Student: The target is UPF0235 protein A1I_04385 from Rickettsia bellii: MKFFVYNPLLKTASLNIKVKAAAKSNDIKEFIIINDVLHLKLSIKAHAQQGKANEEIINFLAKEWQLLRSNLEITKGHTNSLKTILIKNIDEEYLNLILKPYIK

The starting design is a 70-residue minibinder: SNETPAERREDEAAEIKQSFREVEAGIRAYHARQQADYGPGAGYSQAQLEELLARLEKKLRRNADEVMAQ

A model of the two together, with the target as the first chain:
Amino acid sequence: MKFFVYNPLLKTASLNIKVKAAAKSNDIKEFIIINDVLHLKLSIKAHAQQGKANEEIINFLAKEWQLLRSNLEITKGHTNSLKTILIKNIDEEYLNLILKPYIK
Amino acid sequence: SNETPAERREDEAAEIKQSFREVEAGIRAYHARQQADYGPGAGYSQAQLEELLARLEKKLRRNADEVMAQ
């Protein structure tokens, strides 16, 4: 079971997340299985209004992982707690290393 | 298994901390290879690298603390 889908030609990764909006703090939790697919759980302080929570997710992940915000994009689930993040300009080896701490 | 529940929790916490050391070594080696391959300006600055590692260590430390508190 894969933690993300990697395209080696484009050097992109698609990462599934599950977001709890209106949380007390921004936090990255652990991977969980939802419908046989791994999702990284996130808590985000912003409420679930379109645009605000999604912008905060991108800003938070970019800062937490020291990635460029322009290399992160929500591609699916803009209005759903289950979302897909596209990570651009990333090596698969490197992404595996930064995600390892969230695998329980 | 001959382990007590408390010994098992301590072993799990130690494994989490060892996992961070392995991740840290891998990330540092990755960035060293980027600089060797593409020059000293490639990859993250030292400050960015240390900030990333501090954030990842904090997460793993909280996980280890949660295991010990169970």

How does it sit on the target?

Tutor: The structures are computed, and every binding outcome is inferred from them without measurement. The binder's first helix lays Val23, Ile27 and Tyr30 along target Lys100, Leu97 and Tyr94. Its second helix sets Leu52 against target Trp65, and Leu56 and Leu60 against target Pro101. Salt bridges flank this largely hydrophobic patch.

Student: With that as the template, what about threonine in place of Gln48, asparagine in place of Glu51 and histidine in place of Arg55?

Tutor: In the second helix, Gln48 grazes target Gln66, Glu51 rests on it, and Arg55 lies against target Lys63 and pairs with target Glu64. This variant is predicted to impair binding. His55 keeps a hydrogen bond to target Glu64 without the salt bridge, while the other two contact target Gln66. The contacts don't single out a cause.

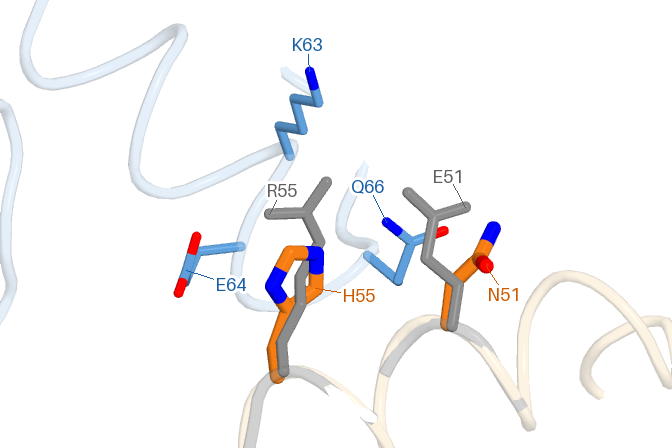
Histidine in place of Arg55 and asparagine in place of Glu51 near target Lys63, Glu64 and Gln66, with old side chains gray, new ones orange and target residues blue. These views use one predicted model apiece and draw its polar contacts as dashes; a bond that most other predictions lack is treated as absent in the text.

Student: And isoleucine in place of Tyr30?

Tutor: Tyr30, in the first helix, hydrogen-bonds to target Asp91 and leans on target Tyr94. The replacement is predicted to be harmless but no gain, so the template stays. Ile30 meets target Glu93 and Tyr94, and a new salt bridge from binder Arg33 to target Asp91 may offset the lost hydrogen bond.

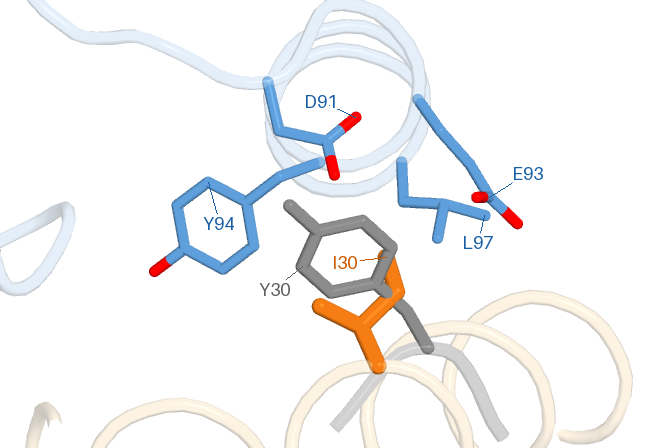
Isoleucine in place of Tyr30 near target Asp91, Glu93 and Tyr94.

Student: What about tyrosine in place of Val23, with glutamine in place of Glu51?

Tutor: Val23 touches target Lys100, and Glu51 target Gln66. The calculation strongly disfavors the pair and cannot place the binder reliably. Tyrosine's ring may be too bulky for valine's space, though neither replacement is isolated.

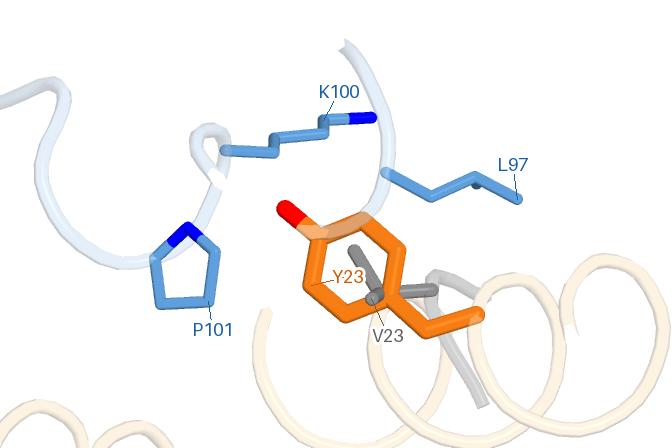
Tyrosine in place of Val23 near target Leu97, Lys100 and Pro101.

Student: And leucine in place of Ile27, again with glutamine in place of Glu51?

Tutor: Ile27 lies against target Tyr94 and Leu97. This pair is predicted to improve binding, and both replacements enter the template. Leu27 keeps those partners, Gln51 only brushes target Gln66, and binder Leu52 reaches target Tyr94. Leucine may fit better and generally suits helices, but either replacement could be responsible. Since Gln51 is tolerated here, Tyr23 probably caused the previous setback.

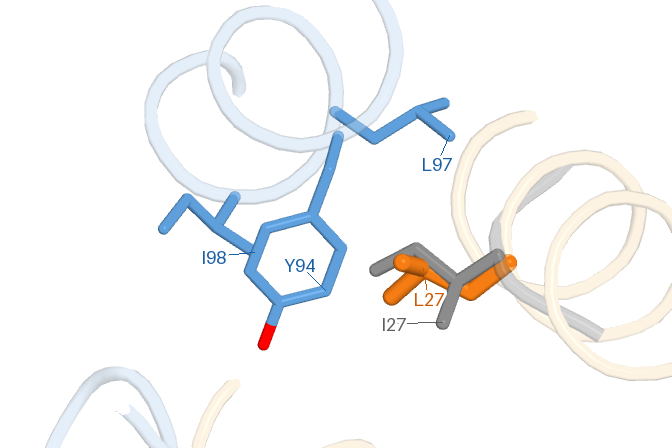
Leucine in place of Ile27 near target Tyr94, Leu97 and Ile98.

Student: What does phenylalanine in place of Leu60 do?

Tutor: Leu60, in the second helix, touches only target Pro101. Phenylalanine is predicted to improve binding greatly and joins the template. It covers both target Lys100 and Pro101, so the broad ring probably buries more nonpolar surface, including lysine's hydrocarbon stem. The gain comes even though binder Arg55 loses its salt bridge to target Glu64.

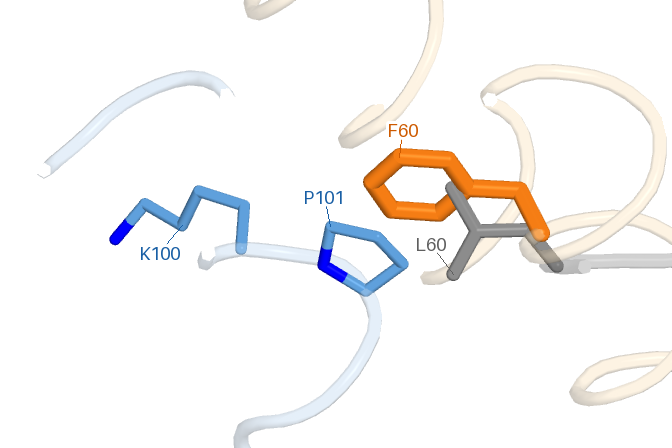
Phenylalanine in place of Leu60 near target Lys100 and Pro101.

Student: And leucine in place of Arg55?

Tutor: Arg55 now hydrogen-bonds to the backbone of target Lys63 and Glu64 and rests against the latter. The calculation is indifferent, so arginine stays. Leu55 still touches target Glu64, suggesting that those hydrogen bonds are dispensable.

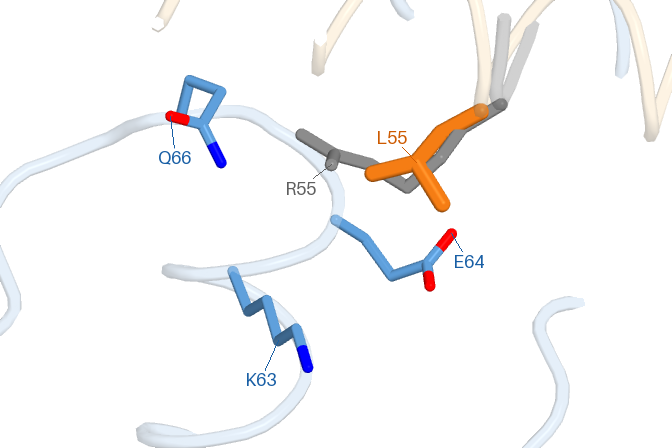
Leucine in place of Arg55 near target Lys63, Glu64 and Gln66.

Student: How about asparagine in place of Arg33?

Tutor: Arg33 reaches from the first helix to form a salt bridge with target Glu93. Replacing it is predicted to be harmless, and the template is unchanged. Asn33 makes no lasting contact; perhaps competition from water leaves that bridge worth little.

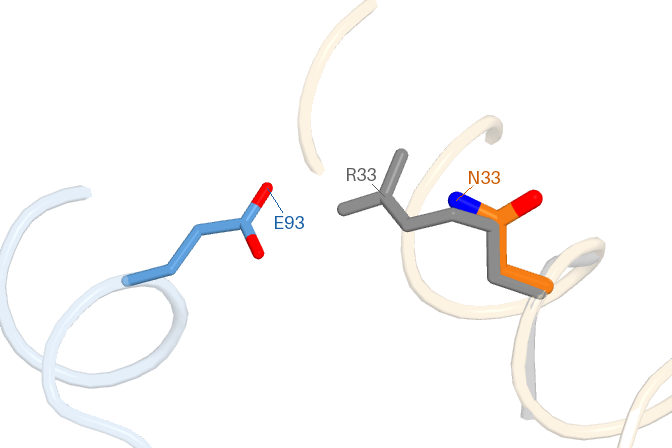
Asparagine in place of Arg33 near target Glu93.

Student: What about leucine in place of Tyr44, glutamate in place of Gln46 and arginine in place of Asn63?

Tutor: Tyr44, in the loop, touches target Gln66 and Tyr94. In the second helix, Gln46 has no steady partner, and Asn63 hydrogen-bonds to the backbone of target Pro101. Predicted binding is about the same, so none is kept. Leu44 retains only target Gln66, and Glu46 stays free. Arg63 preserves the backbone bond and pairs with target Glu30, but nears positively charged target Lys104, so attraction and repulsion may cancel.

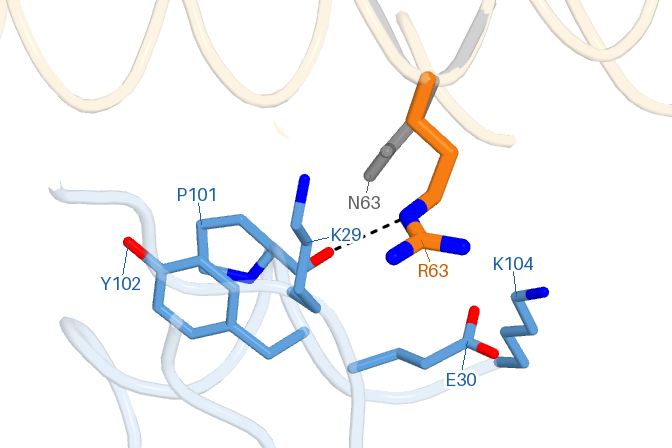
Arginine in place of Asn63 near target Glu30, Pro101 and Lys104.

Student: And tryptophan in place of Glu66?

Tutor: Binder Glu66, late in the second helix, pairs with target Lys104. This is predicted to be harmless, and the template stands. Trp66 finds no stable partner, so the salt bridge seems to contribute little.

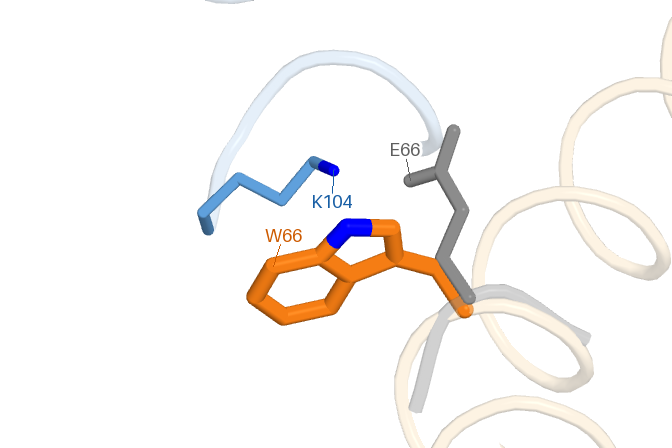
Tryptophan in place of Glu66 near target Lys104.

Student: What about leucine in place of Tyr44, histidine in place of Lys59 and arginine in place of Asn63?

Tutor: Lys59, in the second helix, lies on target Pro101 and Tyr102; the other two sit as before. The calculation neither favors nor disfavors the set, which is not carried forward. His59 touches target Tyr102 and hydrogen-bonds to target Glu64, Leu44 meets target Gln66, and Arg63 holds the backbone bond. Each plausibly does enough of its predecessor's job.

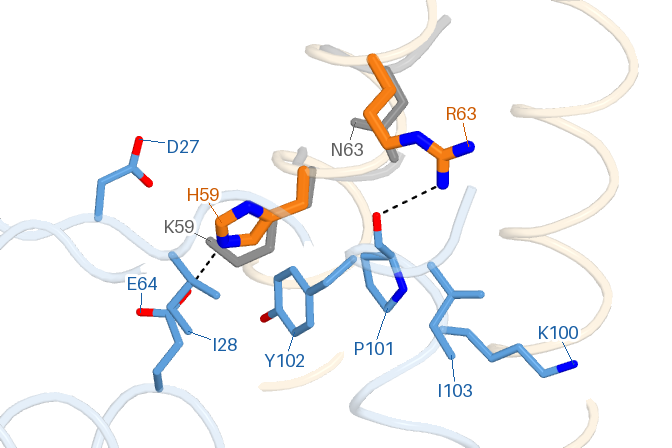
Histidine in place of Lys59 and arginine in place of Asn63 near target Glu64, Pro101 and Tyr102.

Student: And asparagine in place of Gln48, with lysine in place of Arg62?

Tutor: Gln48 rests on target Gln66. Further along that helix, Arg62 pairs with target Asp27 and hydrogen-bonds to the backbone of target Ile28. The variant is predicted to be neutral, leaving the template alone. Asn48 bonds through its backbone to target Gln66, and Lys62 keeps the salt bridge, so either positive side chain may serve.

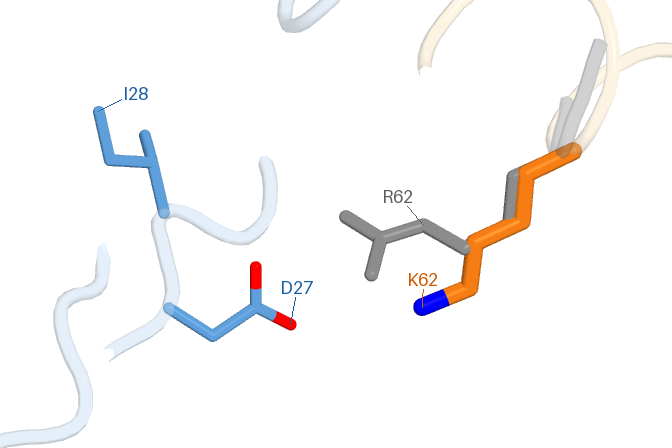
Lysine in place of Arg62 near target Asp27 and Ile28.

Student: How about arginine in place of Lys58 and glutamine in place of Ala69?

Tutor: Neither second-helix residue has a steady target contact. The pair is predicted to be harmless and is not kept. The new side chains also lack partners, which probably explains it.

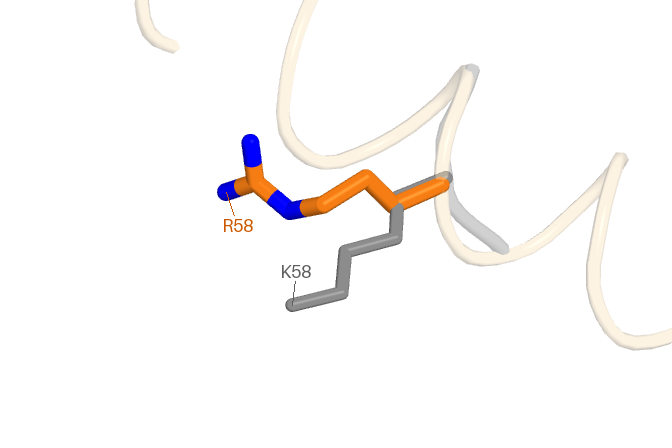
Arginine in place of Lys58, with no target residue close enough to draw.

Student: And alanine in place of Asn63?

Tutor: Asn63 supplies that hydrogen bond to the backbone of target Pro101. Alanine is predicted to be harmful, so asparagine remains. A methyl group cannot donate a hydrogen bond, and Ala63 loses steady contact. Both neutral variants with Arg63 retain the bond, supporting the inference that it matters.

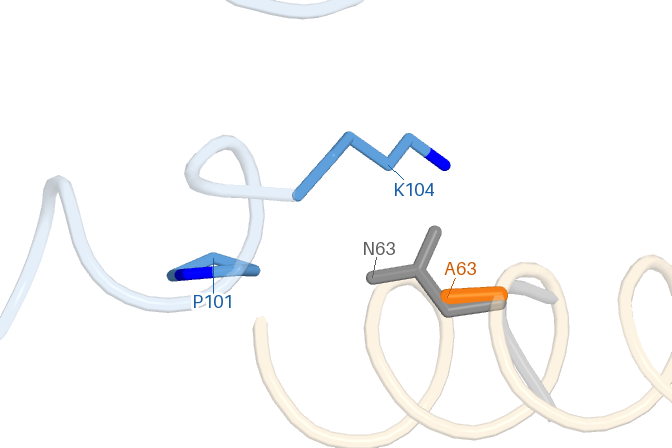
Alanine in place of Asn63 near target Pro101 and Lys104.

Student: What about asparagine in place of Tyr30, leucine in place of Gln48 and asparagine in place of Lys59?

Tutor: Tyr30 contacts target Asp91 and Tyr94, Gln48 target Gln66, and Lys59 target Pro101 and Tyr102. The combination is predicted to impair binding severely and is dropped. No dependable arrangement emerges from which to read contacts. Short, polar asparagines might weaken packing and destabilize both helices, but no single replacement can be blamed.

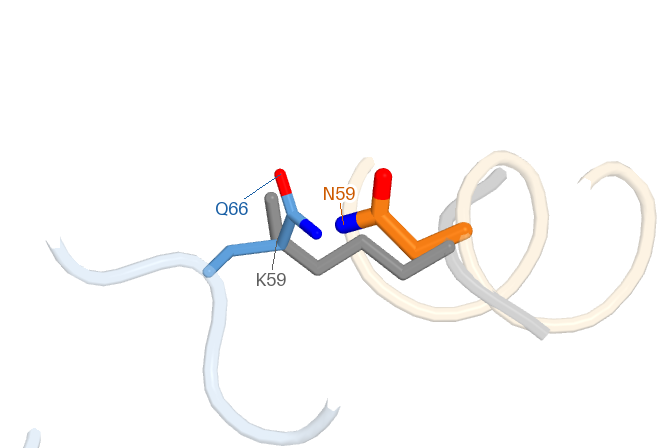
Asparagine in place of Lys59, with the old binder laid onto the new pose and target Gln66 drawn.

Student: And arginine in place of Asp11, leucine in place of Tyr44 and alanine in place of Lys59?

Tutor: Asp11, in the first helix, has no steady partner; Tyr44 touches target Gln66 and Tyr94, and Lys59 target Pro101 and Tyr102. The calculation favors this variant, which becomes the template. Arg11 stays free, Leu44 meets target Gln66, and Ala59 keeps both of lysine's partners. Binder Gln51 gains a hydrogen bond to target Gln66, but does so in the neutral Leu44 variants too, so the contacts don't explain the gain. Helix-friendly alanine may offer similar packing without immobilizing a long side chain, though its effect isn't isolated.

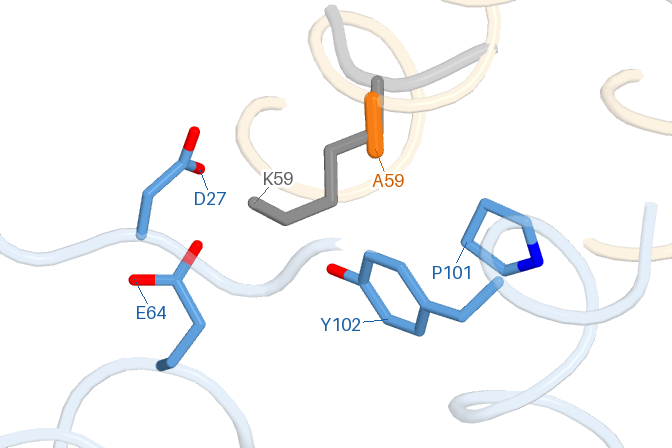
Alanine in place of Lys59 near target Pro101 and Tyr102.

Student: Which design ranks highest overall?

Tutor: That one, carrying Arg11, Leu27, Leu44, Gln51, Ala59 and Phe60. Its interface is modelled confidently, and it is predicted to bind far better than the start. Its sequence is: SNETPAERREREAAEIKQSFREVEAGLRAYHARQQADYGPGAGLSQAQLEQLLARLEKAFRRNADEVMAQ

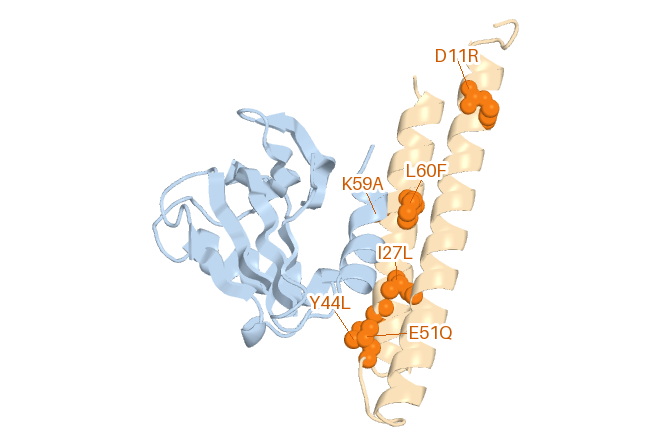
The final complex, with the target pale blue, the binder pale orange and side chains that differ from the start as orange spheres.

Student: So what does this target want from a binder?

Tutor: The predictions favor hydrophobic coverage of the target's helical stretch from Tyr94 to Tyr102. The clearest preference is phenylalanine at binder position 60, over target Lys100 and Pro101. The favored design surrounds it with compact Val23 and Ala59, leucines at 27, 52 and 56, and a substantial side chain at 30, where tyrosine or isoleucine serves. At binder position 63, the predictions favor a hydrogen-bond donor that reaches the backbone of target Pro101.

The salt bridges from binder positions 33, 55 and 66 appear individually expendable, while position 62 accepts arginine or lysine opposite target Asp27. The calculation argues against alanine at 63 and, less certainly because other replacements accompany them, against a bulky ring at 23, asparagines at 30 and 59, and shortening 48, 51 and 55 together.